# A helical minibinder for a bacterial GNAT acetyltransferase

The target was a bacterial N-acetyltransferase of the GNAT family, whose members typically transfer an acetyl group from acetyl-CoA to an amine. The sequence used here may represent one domain of the protein.

Target sequence: MKAQPIHTIRLILIPFTLEITKTLMAGDTSILQQLGLQLTPYWPDQEAIDTFPKIIHNLEKVPEPNGFESYMVVHRHSMTVIGDAGFKGLPNTEGEVDLGYAIITQAQKNGYGLEVAQGLVNWAFQQTNVKAVTARCLLANVASARVLERLGMQQVSSDAELIRWKLPKPVTQATIK

Starting binder, 63 residues: MTKEEYKEKLFDLFEEAAGKYYDGYISPEELAKELIEAVEEIISDEEEYEEYLKYVEEFMENL

Predicted complex (target, then binder):
């Protein structure tokens, strides 16, 4: 299976590749223009740069992106990257996929976090081996917790630093697709 | 109006409606109505009109 862009009403989620991610990590943003994207001074931000090694690691495990990796979050109208989002790999033995996203500070408070997370969940529940989406957020990160709550996720555990969340796939929707 | 100008207006309307929905101010039904009305008001080319309506319908089906 080859990763495809995921569309929401305002966003395009464009899969990272090894080439894109390694080029960006080396500080060369001209690859974004080759993809038809507009440059801004706001992305890649430090959060994105810190995430690139993890994205590369996950992409190195597969011959090409399969959809269960990371995406650039592109604002459709401006064609600018406003964040990154995606999964931490293929479903585990329980059929769970671990969701993450980050929106740049300049784009926050527009509902983009919930919109991208919803788009990823909808995509994930269309996949044969996915039974649930999980997520984690820092205890102190109230904004992320609100997004996960509004997504319909339930807290399933916590430790000293993190809250863990789970959204089971709806049974009736799973049998239709 | 140029293609770029009405696309800009269309996506401004989409931005406003989606923002209200994801902030919890309007229902999914109200969102669908606002998105469809935006396409009907802004898009005059028949082929583009059908493409945007299909896009909105597919989004709403997965909501």
């Amino acid at each position: 299976m080859k990763a495809q862009p995921i569309h929401t009403i305002r966003l395009i989620l464009i899969p990272f590749t090894l080439e894109i991610t390694k080029t960006l990590m080396a500080g060369d943003t001209s690859i974004l223009q080759q993809l038809g994207l507009q440059l801004t001074p706001y992305w890649p931000d430090q959060e994105a740069i810190d995430t690139f090694p993890k994205i590369i690691h996950n992409l190195e495990k597969v011959p090409e992106p399969n959809g269960f990796e990371s995406y650039m979050v592109v604002h459709r109208h401006s064609m600018t990257v406003i964040g990154d989002a995606g999964f931490k790999g293929l479903p585990n033995t329980e059929g769970e996929v671990d969701l993450g996203y980050a929106i740049i500070t300049q784009a926050q408070k527009n509902g983009y976090g919930l919109e991208v997370a919803q788009g990823l969940v909808n995509w994930a529940f269309q996949q044969t081996n996915v039974k649930a989406v999980t997520a984690r957020c820092l205890l102190a990160n109230v904004a992320s917790a609100r997004v996960l709550e509004r997504l319909g996720m339930q807290q399933v555990s916590s430790d000293a630093e993190l809250i863990r969340w789970k959204l089971p796939k709806p049974v009736t929707q799973a049998t239709i697709k | 109006m140029t293609k770029e100008e009405y696309k800009e207006k269309l996506f401004d309307l989409f931005e406003e409606a989606a923002g209200k929905y994801y902030d919890g101010y309007i229902s999914p039904e109200e969102l669908a109505k606002e998105l469809i009305e935006a396409v009907e008001e802004i898009i005059s080319d028949e082929e583009e009109y059908e493409e945007y309506l299909k896009y909105v319908e597919e989004f709403m089906e997965n909501l």

The site on the target brought together Thr8 and His75 on strands, loop residues including Ile9, Arg10, Arg76, His77 and Gly111, and helical residues including Tyr112, Leu114, Glu115, Gln118, Asn122 and Arg150.

All structures and binding effects described here came from computation, and none was measured. A script chose the edits, and each candidate was compared with the parent, meaning the best design up to that point. The starting binder could not be placed on the target with confidence.

## Binder helices 1 and 3

The first candidate, A18E, left predicted binding essentially unchanged. It replaced a small methyl group in the binder's helix 1 with a longer, negatively charged side chain. Neither version had a reliable position on the target, so the comparison said little about the space around residue 18. The parent stayed.

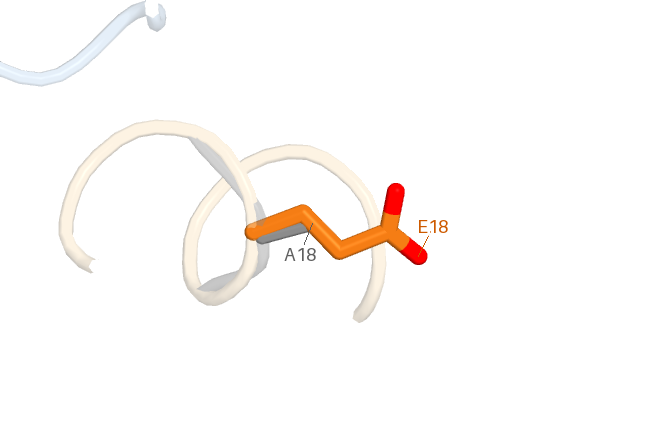
A18E, with the old binder laid onto the new pose and no target residue near enough to draw; close-ups show the old side chain in gray, the new one in orange and target residues in blue. Here and below, any dashes link polar atoms that lie close in one sampled model; the discussion ignores those that don't recur across predictions.

E15K came out behind in the prediction and was dropped. Reversing this charge in helix 1 might have been costly near a target surface bearing arginines, but without a trustworthy complex that remained a guess.

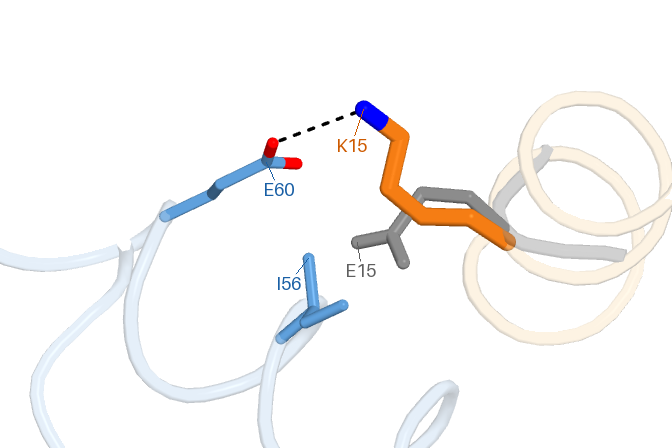
E15K with target Ile56 and Glu60, the old binder laid onto the new pose.

With Y22F, predicted binding was about the same. The edit removed a hydroxyl from helix 1 while keeping the aromatic ring. Placement remained uncertain, and the binder kept Tyr22.

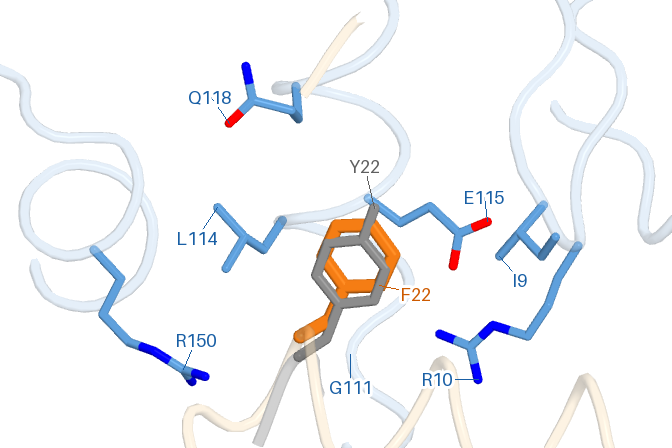
Y22F among target residues including Gly111, Leu114, Glu115 and Arg150.

F59Y, which added a hydroxyl to a ring in helix 3, also made no appreciable difference to the prediction. There were no dependable contacts to compare, and Phe59 stayed.

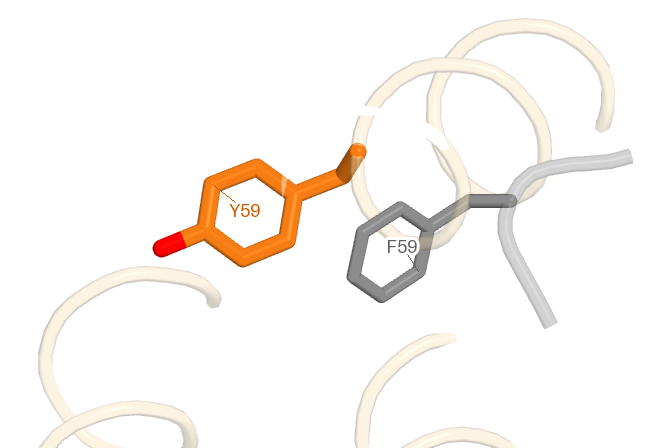
F59Y, with the old binder laid onto the new pose and no target residue close enough to appear.

The same chemical change in helix 1, F14Y, was computed to be unfavorable. A hydroxyl can be costly if it is buried without a partner, though these uncertain models could not show whether that happened. The edit was discarded.

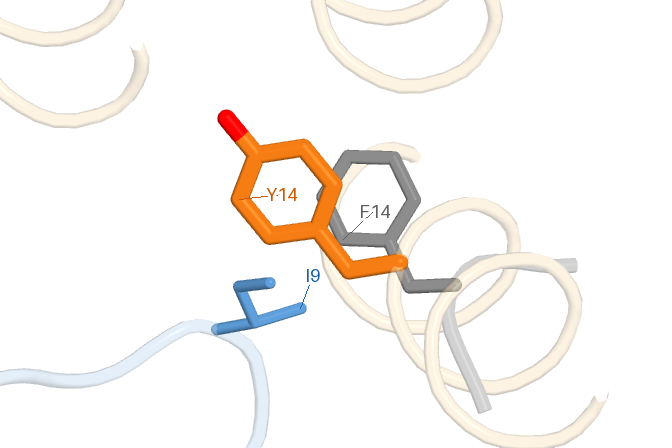
F14Y beside target Ile9.

Y22K+N62T reduced predicted binding. It exchanged the helix 1 ring for a flexible positive side chain and put a beta-branched residue near the end of helix 3. The binder still lacked a credible placement, and the two effects could not be separated. The starting design remained the parent.

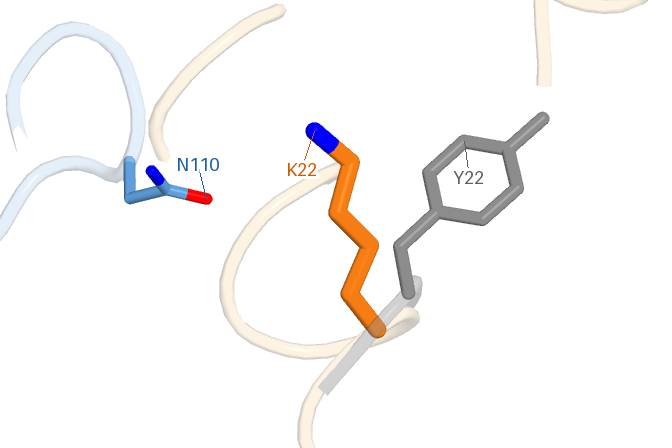
Y22K near target Asn110, with the old binder laid onto the new pose.

## Around target Ile9 and Arg76

K7R+F14W came out ahead in the prediction and became the parent. The binder now had a defined position, in which Trp14 of helix 1 rested against target Ile9. Arg7, in the same helix, made no consistent contact with the target. A broad indole ring suits an exposed aliphatic side chain such as isoleucine, so Trp14 offered a plausible explanation, although neither edit was tested alone.

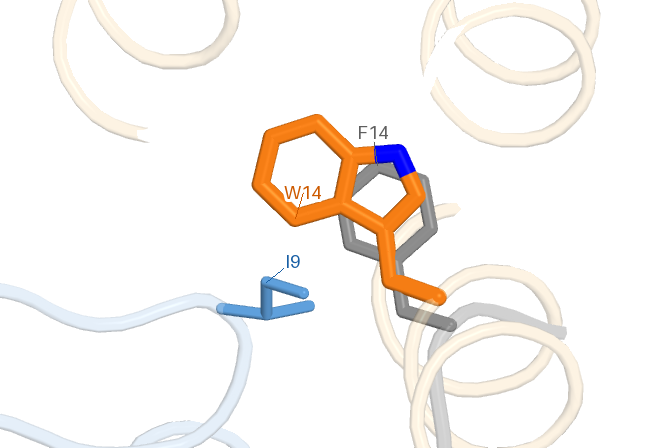
F14W next to target Ile9.

Predicted binding improved greatly with Y55E. In helix 3, Tyr55 had lain against target His7 and Arg76, forming hydrogen bonds with Arg76 and the backbone of Thr8. Glu55 traded these for a salt bridge with Arg76. Elsewhere, binder Glu15 came to rest against target Tyr112, while binder Glu8 stopped nestling against His77.

A carboxylate matches arginine in both charge and hydrogen-bonding geometry, and that pairing probably mattered more than the contacts surrendered. A residue that touches more of the target is not necessarily the better choice. This candidate became the parent.

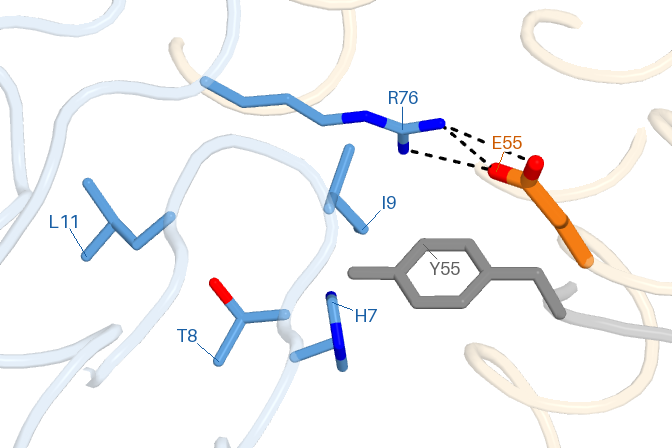
Y55E with target His7, Thr8, Ile9, Leu11 and Arg76.

A18F+E55Y fell far behind in the prediction. Binder Ala18 had sat against target Ile9 and Arg10, and Glu55 had paired with Arg76, but after the edits no reliable complex remained. Restoring Tyr55 undid the previous gain. Yet the earlier Tyr55 design did have a defined position, which suggested that the bulky Phe18 added trouble of its own, perhaps by crowding the space alanine had filled. Both edits were dropped.

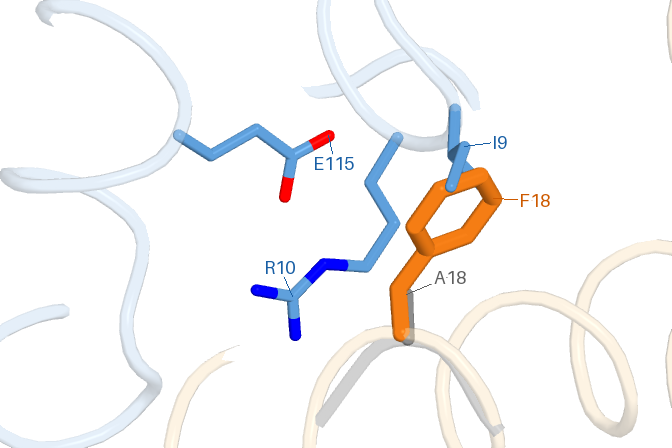
A18F with target Ile9, Arg10 and Glu115, the variant laid onto the earlier design's pose.

## The binder's aromatic residues and their neighbors

Y22H was computed to be strongly unfavorable. Binder Tyr22 had spread across target Gly111, Leu114 and Glu115, with a backbone hydrogen bond to Arg150. With histidine there, the binder could no longer be placed confidently. Any of these residues can offer the same backbone, so the likelier cause was the smaller, more polar ring covering this patch poorly. Tyr22 was retained.

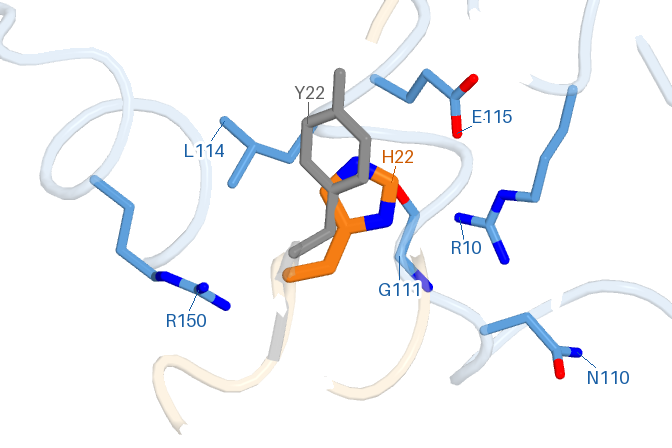
Y22H near target Gly111, Leu114, Glu115 and Arg150, the variant laid onto the earlier design's pose.

W14I+Y52D also sharply reduced predicted binding. Binder Trp14 had touched target Ile9, whereas Tyr52 in helix 3 had only grazed Arg76. The new complex was too uncertain to read. Isoleucine may have been too short to replace the indole, but removing two aromatic rings could also have disturbed the binder's own core. Neither edit could be singled out, and the parent stood.

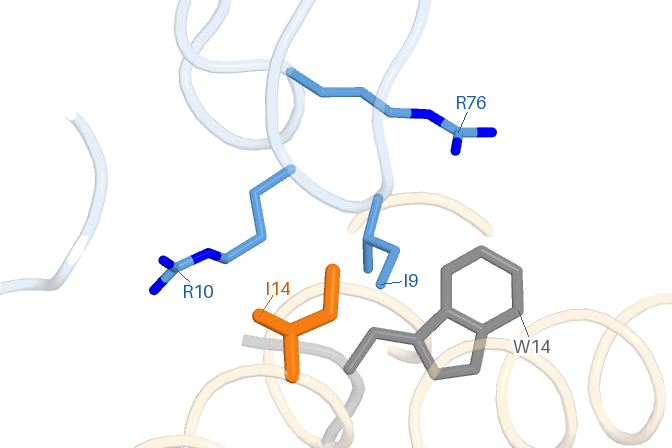
W14I with target Ile9, Arg10 and Arg76, the variant laid onto the earlier design's pose.

F59K came out well behind in the prediction and was rejected. The binder's Phe59 had covered target Thr8 and Ile9. Lys59 still touched Ile9 and formed a hydrogen bond to its backbone, and binder Tyr22 and Leu63 also reached Ile9. However, binder Phe11 lost its contact with Arg76, Glu15 with Tyr112, and Leu35 with Ile9. The new hydrogen bond apparently could not compensate for replacing a hydrophobic ring with a positive charge on a surface that already carried arginines.

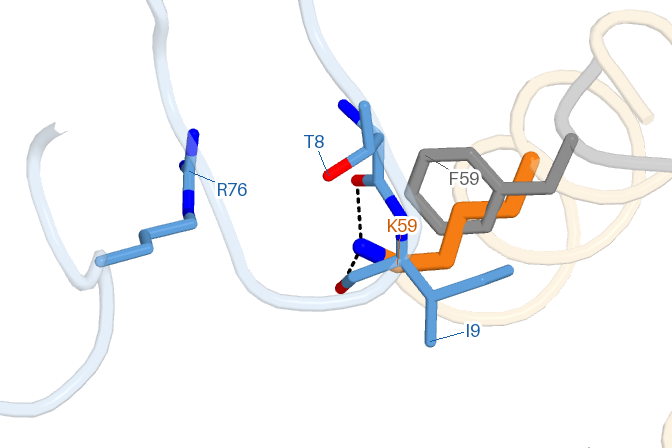
F59K with target Thr8, Ile9 and Arg76.

Predicted binding was reduced by E8K+Y22W. In helix 1, Glu8 had formed a hydrogen bond with target His77, which Lys8 merely brushed. Trp22 kept the contacts with Leu114 and Glu115 and the backbone bond to Arg150. It lost Gly111, but reached Gln118 and made a hydrogen bond to Glu115. The lost His77 bond was a plausible cost, though the larger ring might also have fitted less well. Neither edit was kept.

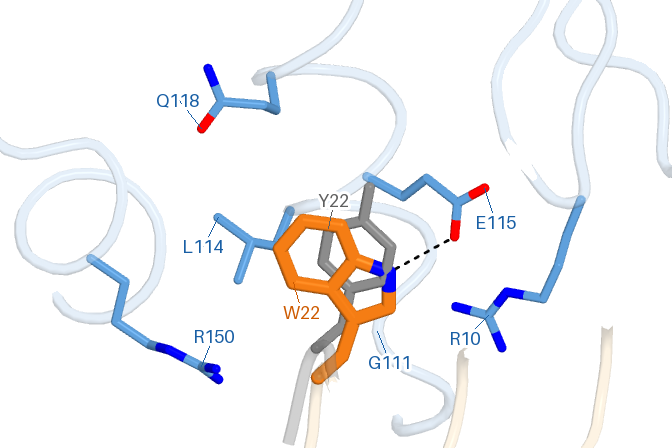
Y22W among target Gly111, Leu114, Glu115, Gln118 and Arg150.

## Along helix 1, from target His77 to Arg150

F11L+Y25E was computed to be favorable and became the parent. Binder Leu11 lay against target Arg76 and His77, just as Phe11 had. Position 25, in a binder loop, had no lasting target contact as either tyrosine or glutamate. The contacts therefore did not explain the gain. Leucine may have fitted more comfortably, or the added negative charge may have helped from a distance.

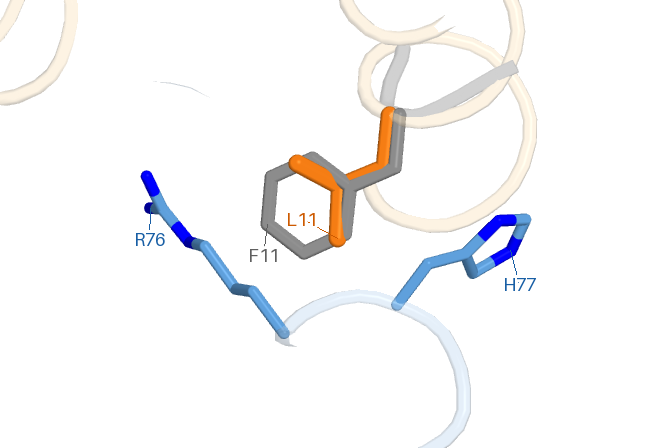
F11L against target Arg76 and His77.

E15D+A18G came out behind in the prediction. Binder Glu15 had lain along target Arg10, forming a salt bridge with it and hydrogen bonds with His75 and Tyr112. Asp15 still touched Arg10 and bonded to His75, but lost the salt bridge and the Tyr112 bond. Gly18 scarcely reached Ile9 and Arg10, where alanine had fitted, and binder Asp12 lost its hydrogen bond to His77. Both side chains had been shortened, so insufficient reach was a reasonable inference, and glycine may also have loosened the helix. The parent was kept.

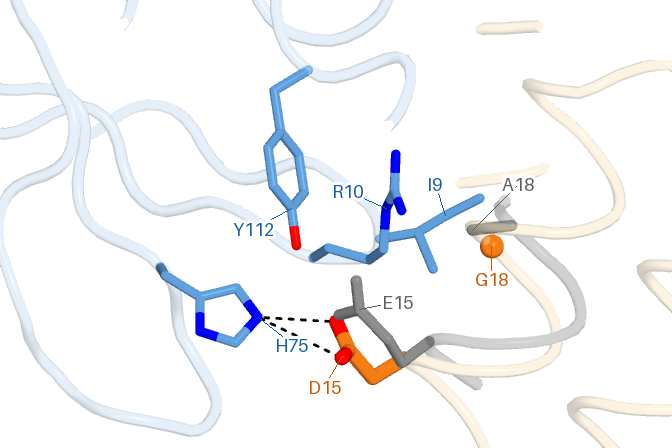
E15D+A18G with target Ile9, Arg10, His75 and Tyr112.

With L11I+E15Q, predicted binding dropped steeply and the binder's placement became unreliable. Gln15 had glutamate's length but lacked the charge needed for a salt bridge with target Arg10. Ile11 brought branching close to the backbone where leucine had met Arg76 and His77. Either change could have contributed, and both were discarded.

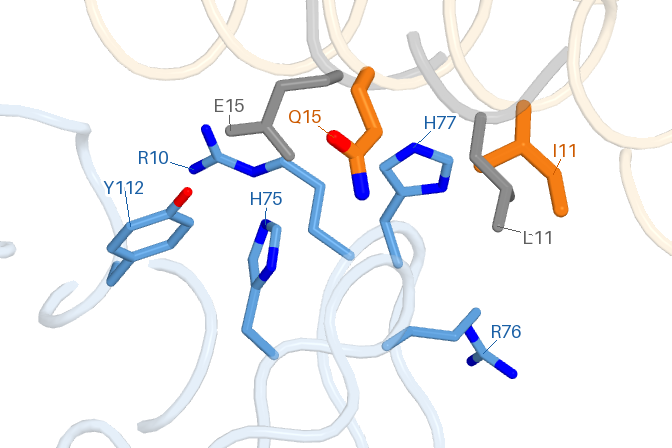
L11I+E15Q with target Arg10, His75, Arg76, His77 and Tyr112, the variant laid onto the earlier design's pose.

D23Q was computed to be highly unfavorable and was not adopted. Binder Asp23, in helix 1, had made only glancing contact with target Arg150, and Gln23 had no persistent partner. The binder shifted, separating its Leu11 from target Arg76 and its Asn62 from Asn122. So faint an original contact did not readily explain the large effect, although attraction between aspartate and arginine may have helped orient the helix.

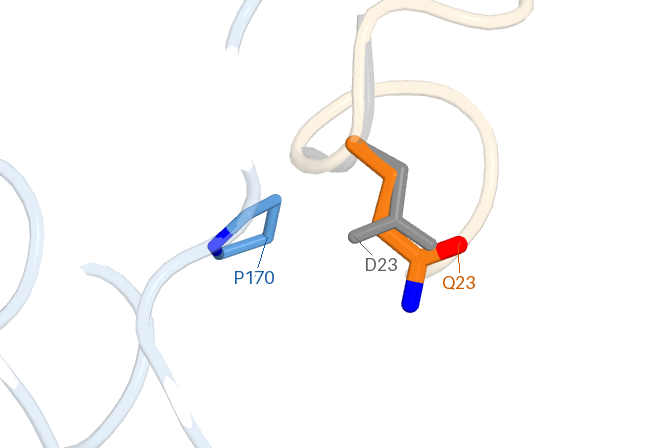
D23Q near target Pro170, with the old binder laid onto the new pose.

## What the target wants from a binder

The best design carried K7R+F11L+F14W+Y25E+Y55E. It came out far ahead of the start in the prediction, with a confidently modelled interface.

Final binder: MTKEEYREKLLDLWEEAAGKYYDGEISPEELAKELIEAVEEIISDEEEYEEYLKEVEEFMENL

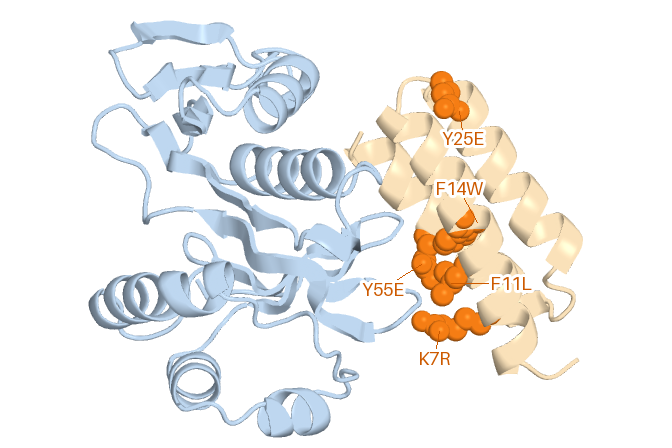
The whole final complex, with the target in pale blue, the binder in pale orange and side chains that differ from the start as orange spheres.

The predictions favored acidic binder residues facing the target's arginines. Glu55 paired with Arg76 and gave the clearest gain from a single edit. Glu15 joined Arg10, His75 and Tyr112, apparently needing both its charge and its length, although the shorter and neutral replacements were tested only alongside other edits. Binder Glu8 and Asp12 formed hydrogen bonds with His77, and aspartate was preferred to glutamine at position 23.

The predictions also favored a hydrophobic surround for target Ile9, supplied by a small Ala18, by Leu31 and Leu35 of helix 2, and by Phe59. Trp14 had touched Ile9 when introduced, although it was not among the final model's main contacts. Binder Leu11 covered Arg76 and His77, Tyr22 supplied a ring for the patch at Gly111, Leu114 and Glu115, and Asn62 met Asn122. Binder Arg7 sat near the like-charged Arg76, a reminder that a retained edit need not itself be helpful.

The changes the predictions most clearly argued against were lysine at 15 or 59, histidine at 22, glutamine at 23 and tyrosine at 14 or 55. Paired edits also cast doubt on lysine at 8, isoleucine at 11 or 14, and either a bulky ring or glycine at 18. Overall, the models favored close hydrophobic cover of Ile9, flanked by carboxylates long enough to reach Arg10 and Arg76.